Scientist: The binder covers a mostly helical surface of a DUF2281 domain-containing protein, along with a loop near that target's N-terminus.

The target sequence is: MKTVGIDKSEIINFLRLDLISEIQAIKKSLELFEKKYNKSFKEFEKEVLEGEEEFVKWDDYLEWRAYRDTYKDRMKDLKNLKDEKNIKVIIR

The starting binder is: QLLSPDASAEEIREWVARRLRQYFPPGDPVFQAIYSLINSVLDLVEEEGDEDLYRIAYDAIIAFIRFIERVARQ

Folding the sequences together gives this model.
Amino acid sequence: MKTVGIDKSEIINFLRLDLISEIQAIKKSLELFEKKYNKSFKEFEKEVLEGEEEFVKWDDYLEWRAYRDTYKDRMKDLKNLKDEKNIKVIIR
Amino acid sequence: QLLSPDASAEEIREWVARRLRQYFPPGDPVFQAIYSLINSVLDLVEEEGDEDLYRIAYDAIIAFIRFIERVARQ
Repeated sequence: MKTVGIDKSEIINFLRLDLISEIQAIKKSLELFEKKYNKSFKEFEKEVLEGEEEFVKWDDYLEWRAYRDTYKDRMKDLKNLKDEKNIKVIIR
Repeated sequence: QLLSPDASAEEIREWVARRLRQYFPPGDPVFQAIYSLINSVLDLVEEEGDEDLYRIAYDAIIAFIRFIERVARQ
């Protein structure tokens, strides 16, 4: 059986590509919410928090907010992977 | 051979396709999976317009293709 050597720099590059791909998927989800409600998150948040209770809108608000938070976290992770000195193991 | 550091996203796509064709035909599932990943990455960096993100993606794509070639040669 052949073995394939993988060094640290190759692992880092795989993590970078995987992370960028995740960010793209998250961004598409954010865009779908903006399209669904035809407004920015801040406008939708105000509508949901000040309006009448709608179960579907409340669930969407929580999901949309979670995607926004995850996007920010993943962007921070991406910048950390740029600095090899600050590399952390990322476990899914 | 070498890709310009200032290459556009389209030039990167073409470079990737040229390098991968040496080992995989375009209809090969491995070619398709790799190319789809690269396109997803490039779509993000084109849309964001963030120079730092572009630089990160550029370096990662080149390193990934070189790794694929190394594995494919064996």

Colleague: The binder meets that surface with its second and third helices. All structures and outcomes here are computed, and none comes from an assay. Each trial is compared with the parent sequence, the best design up to that point.

Scientist: The first trial swaps E47H and L53Y. In helix 2, E47 forms a salt bridge with the target's K27, close to the like-charged E31. In helix 3, L53 rests on the target's L78. What happens?

Colleague: The pair is predicted to be harmful, and the binder can't be placed reliably. Losing the charge pair or crowding L78 with a ring could be responsible.

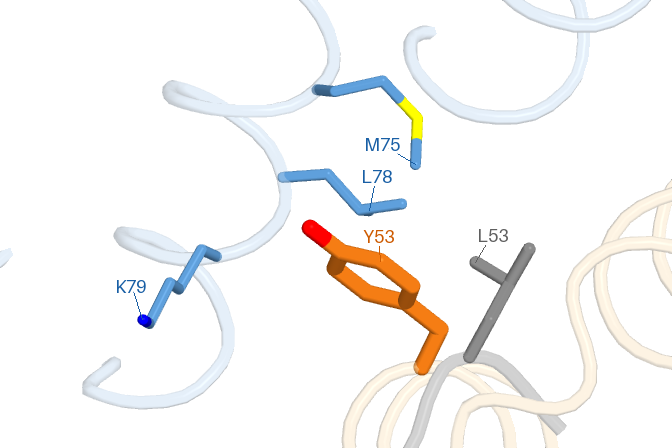
L53Y near target M75, L78 and K79, with the old side chain gray, the new one orange and target residues blue. Dashes in these pictures mark polar contacts in a single prediction; the text follows the consensus of the predictions, so the two can differ.

Scientist: What about V41I with F67Y? V41, in helix 2, touches the target's L17 and I20, while F67, in helix 3, lies against its V4, I6 and F14.

Colleague: That comes out behind in the prediction, with an uncertain binding mode. Both swaps add bulk at hydrophobic contacts, and tyrosine's hydroxyl may be costly to bury.

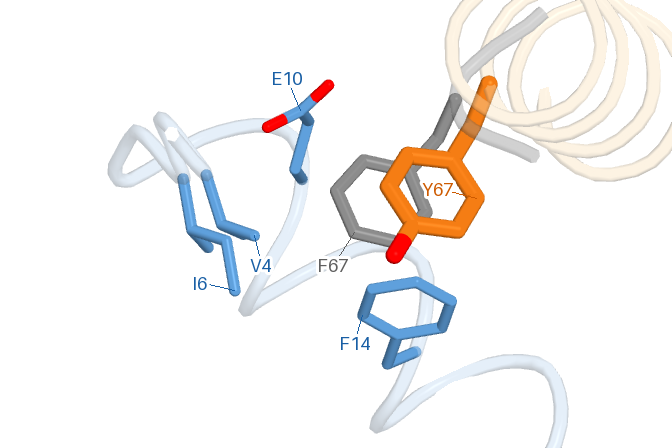
F67Y with target V4, I6, E10 and F14.

Scientist: Suppose the same valine shrinks, V41A, together with F64L in helix 3, where the ring meets the target's F14 and L17?

Colleague: The predicted effect is neutral, so the parent sequence stays. A41 keeps I20 but loses L17, and L64 retains the ring's partners. The binder's L37 now reaches L17 and its D52 reaches K82, which may compensate.

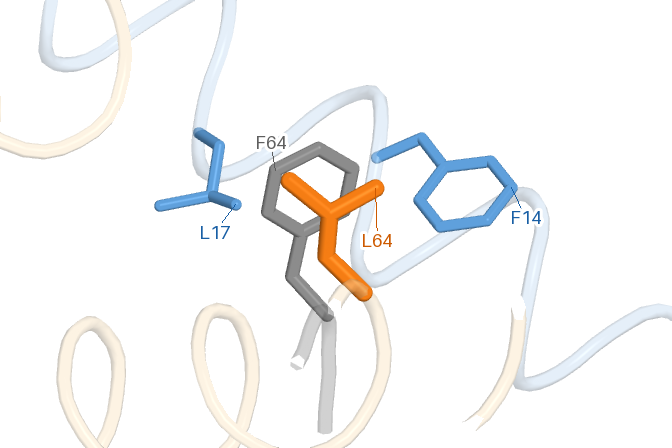
F64L beside target F14 and L17.

Scientist: And A60D alone? That helix 3 alanine sits against the target's L17.

Colleague: It is expected to enhance affinity, and D60 joins the parent sequence. The aspartate still touches L17, adds a salt bridge to R16, and meets N13, including through a backbone hydrogen bond. The binder's S40 gains S21, though A63 loses N13 and F67 loses F14. Pairing with the arginine probably outweighs those losses.

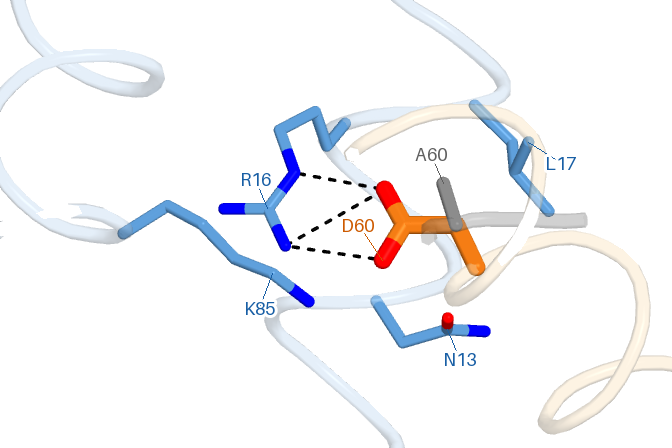
A60D among target N13, R16, L17 and K85.

Scientist: Next are V41S, at the contact with L17 and I20, and R70W. In helix 3, R70 pairs with the target's E10 and hydrogen-bonds to the backbone of G5.

Colleague: Together they are expected to reduce affinity sharply, and no dependable complex emerges. Serine puts a polar group on a greasy patch, and tryptophan cannot form the salt bridge. Either might explain it.

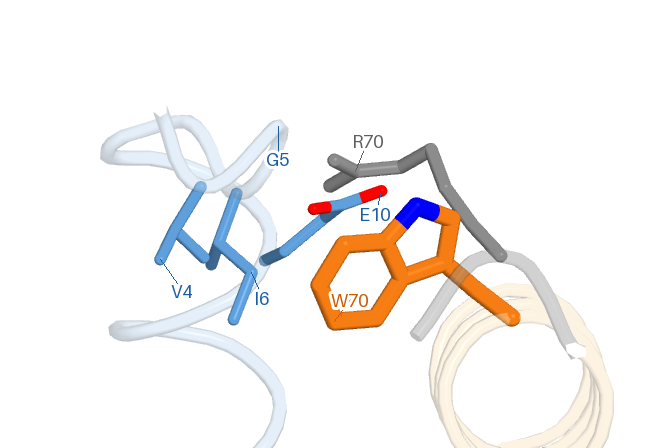
R70W near target V4, G5, I6 and E10.

Scientist: How about removing charges with E48A and D59N? E48, in helix 2, bridges to the target's K27, and D59, in helix 3, just grazes N13.

Colleague: That is predicted to be harmless, though it isn't adopted. Neither new residue holds a lasting contact, and D60's backbone bond with N13 disappears. These interactions seem dispensable, perhaps partly because the binder's E47 can also pair with K27.

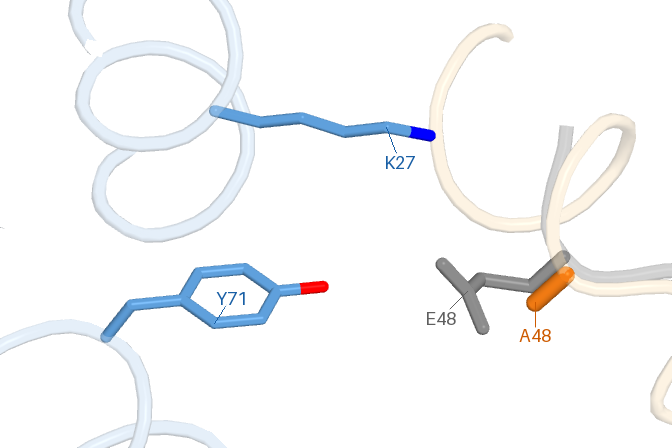
E48A with target K27 and Y71.

Scientist: Then D52N by itself, where the helix 3 aspartate only brushes the target's K82?

Colleague: It is inferior by the score. N52 makes no persistent contact, and losing so faint a touch hardly explains the result. The negative charge may have been attracting the lysine from a distance.

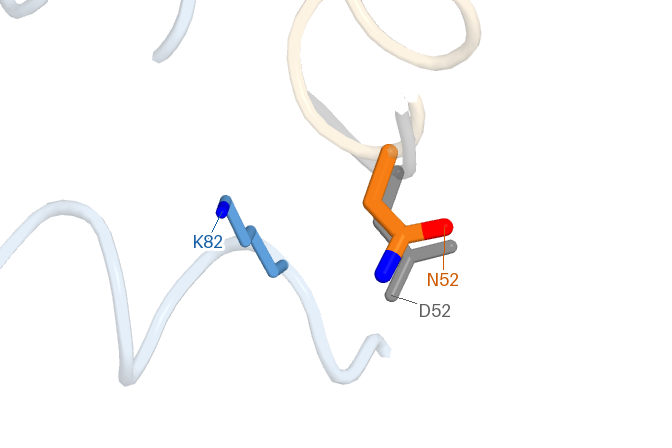
D52N near target K82.

Scientist: Now take L37T and L44F, both in helix 2. L37 contacts the target's F14, and L44 lies across I20, I23 and Q24.

Colleague: This comes out far ahead in the prediction, and both swaps enter the parent sequence. F44 keeps the leucine's partners and extends to K27 and M75, while T37 only skims S21. The binder's V41 gains S21 and F67 gains V4 and F14, although D60 loses its backbone bond with N13. The ring plausibly fills its site better, but the threonine's share can't be separated.

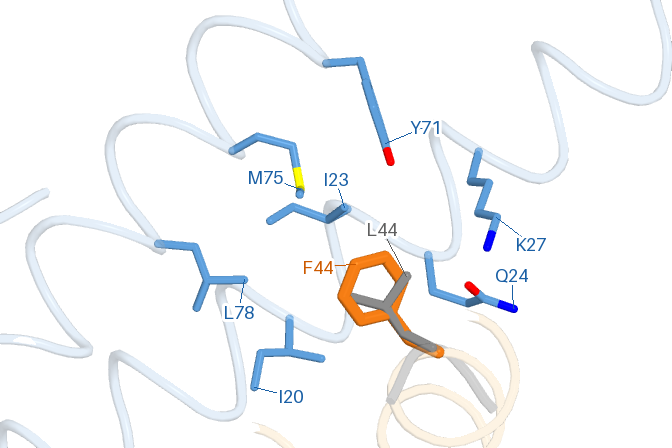
L44F among target I20, I23, Q24, K27, Y71, M75 and L78.

Scientist: What of F44Q with F67M? These replace the ring spanning I20, I23, Q24, K27 and M75, and the ring against V4, I6 and F14.

Colleague: The predicted effect is strongly negative, and the binder's position becomes doubtful. Polar glutamine and flexible methionine probably cover these hydrophobic patches less well than flat rings do.

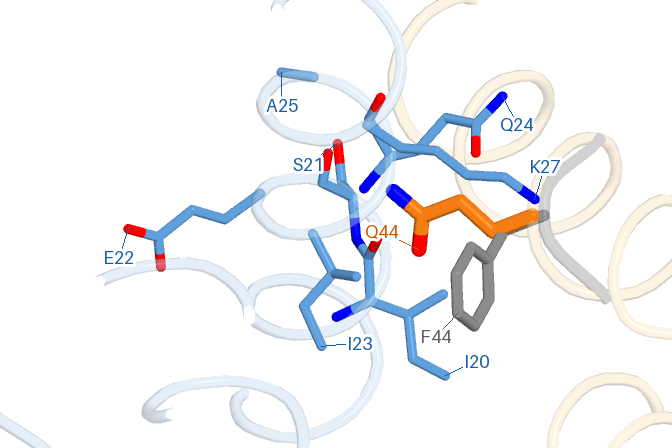
F44Q overlaid on the parent's pose, with target I20, S21, E22, I23, Q24, A25 and K27.

Scientist: And E47Y alone, at the glutamate that pairs with the target's K27 near E31?

Colleague: It is expected to reduce affinity. Y47 leans against K27 but has no charge to offer, and the binder's E48 loses its bridge to that lysine too. Charge pairing seems to matter more here than relieving any repulsion from E31.

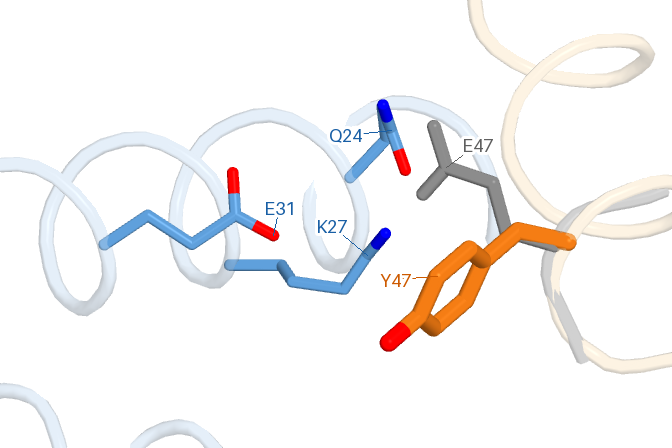
E47Y with target Q24, K27 and E31.

Scientist: Consider I61Q with R70K in helix 3. I61 lightly touches the target's L17, and R70 holds both E10 and the G5 backbone.

Colleague: That variant comes out behind in the prediction. Q61 still grazes L17, and K70 keeps the salt bridge but loses the bond to G5. The binder's V41 also slips off S21. Arginine's branched tip may serve both partners better than lysine can, although the glutamine could contribute.

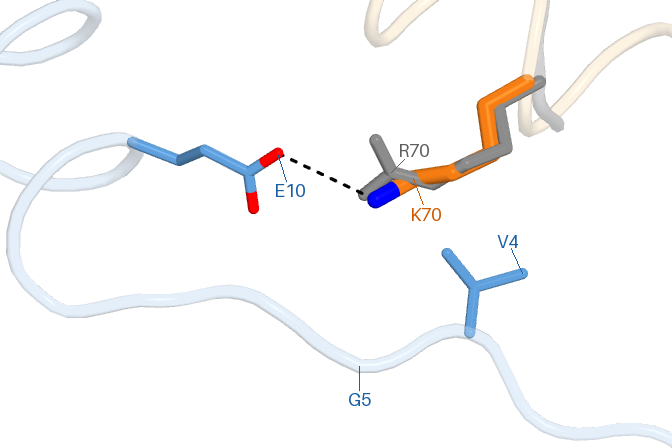
R70K beside target V4, G5 and E10.

Scientist: What about D50E and I56L? D50, in the loop between the binding helices, bridges to the target's K82, and I56, in helix 3, rests against R16 and K82.

Colleague: The pair is about level by the score and isn't kept. L56 has the same partners, while E50 finds no stable one. V41 loses S21, and F67 and V71 lose the target's V4. The contacts don't explain why these losses cost so little.

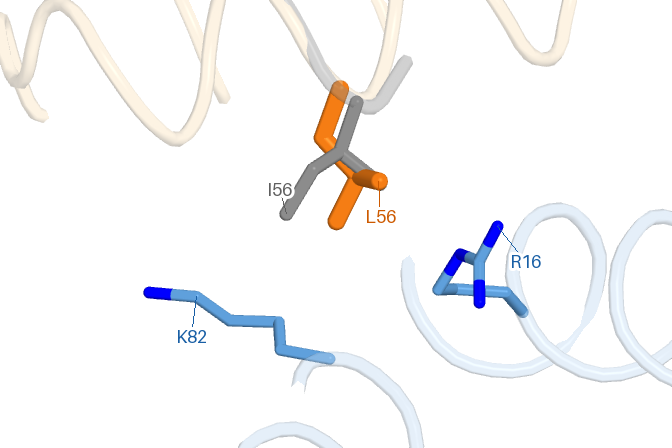
I56L with target R16 and K82.

Scientist: Then S40T with R70H? S40, in helix 2, touches the target's S21 and Q24, and R70 again has E10 and G5.

Colleague: That is predicted to be very harmful. T40 keeps the serine's contacts, but H70 no longer engages the target consistently. Being shorter and mostly uncharged, histidine is the likelier cause, though it isn't tested alone.

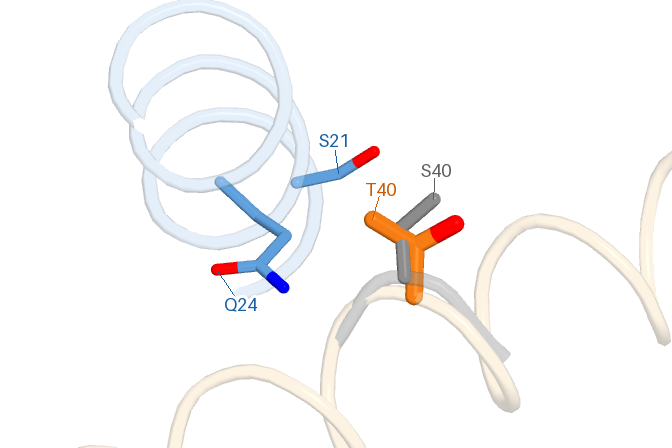
S40T next to target S21 and Q24.

Scientist: How do D43E and F44L fare in helix 2? D43 makes glancing contact with the target's Q24, and F44 covers the patch from I20 to M75.

Colleague: They are far inferior by the score, with no trustworthy placement. Going back to leucine may forfeit the ring's reach. But leucine served in the starting binder, so E43, or the combination with T37, could matter too.

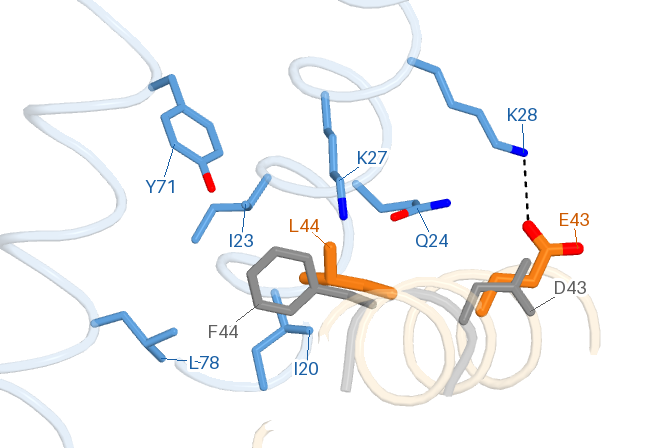
F44L and D43E with target I20, I23, Q24, K27, K28, Y71 and L78.

Scientist: And F44T with D60W? That changes the same ring, plus the aspartate that touches the target's N13 and L17 and pairs with R16.

Colleague: These are expected to reduce affinity greatly, and again the arrangement is uncertain. Threonine probably leaves the ring's site underfilled, while tryptophan removes a charge pair and may crowd its neighbors.

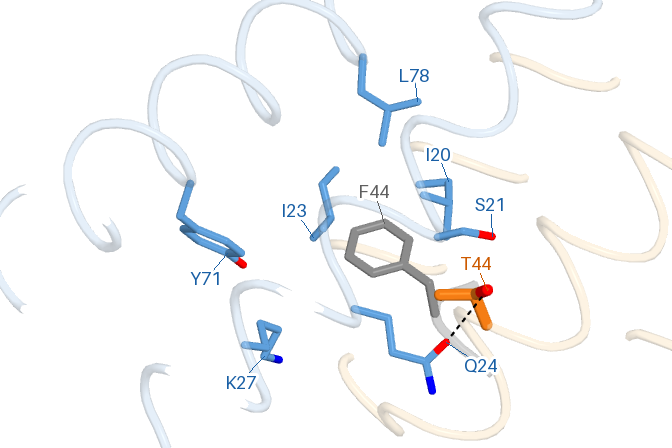
F44T among target I20, S21, I23, Q24, K27, Y71 and L78.

Scientist: What happens with S40N and F64L? S40 sits by the target's S21 and Q24, and F64 by its F14 and L17.

Colleague: The predicted effect is positive, and both swaps are kept. N40 retains its neighbors and adds a hydrogen bond to S21. L64 preserves the hydrophobic contacts, and the binder's A63 regains N13. Since F64L was part of a neutral pair earlier, the new hydrogen bond is a tempting explanation, but neither swap is isolated.

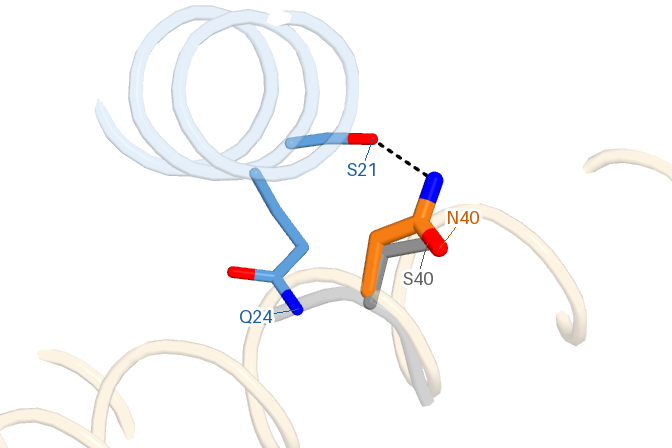
S40N beside target S21 and Q24.

Scientist: Which design is best overall?

Colleague: That one, carrying L37T, S40N, L44F, A60D and F64L. It comes out far ahead of the starting binder in the prediction, and its interface is modelled with confidence.

Its sequence is: QLLSPDASAEEIREWVARRLRQYFPPGDPVFQAIYSTINNVLDFVEEEGDEDLYRIAYDDIIALIRFIERVARQ

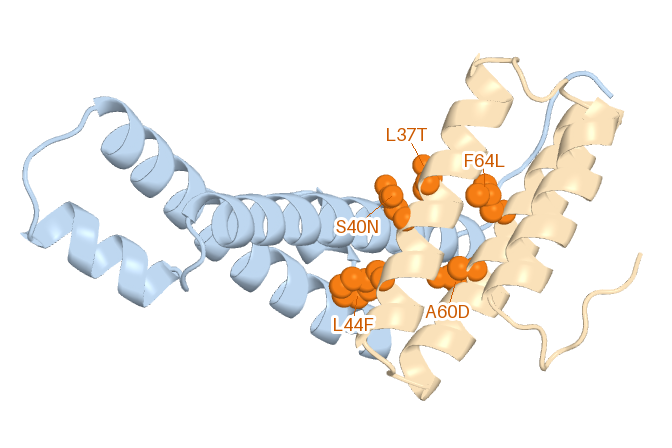
The whole final complex, with the target pale blue, the binder pale orange and side chains that differ from the start as orange spheres.

Scientist: So what does this target want from a binder?

Colleague: The predictions favor a hydrophobic core: phenylalanine at binder position 44 against the target's I20, I23 and M75, a small nonpolar residue at 41 by I20, leucine or phenylalanine at 64 against F14 and L17, and phenylalanine at 67 by V4, I6 and F14.

Around that core they favor matched polar partners: the binder's D60 for R16, E47 for K27, R70 for E10 and the G5 backbone, and N40 for S21. An acid at 52, near K82, also appears useful, while positions 48, 50, 56 and 59 look more tolerant.

They argue against removing the charge at 47, 52 or 60, replacing R70, or putting smaller or polar residues at 44. The warnings for 60, 70 and 44 rest largely on paired swaps, so they are less certain.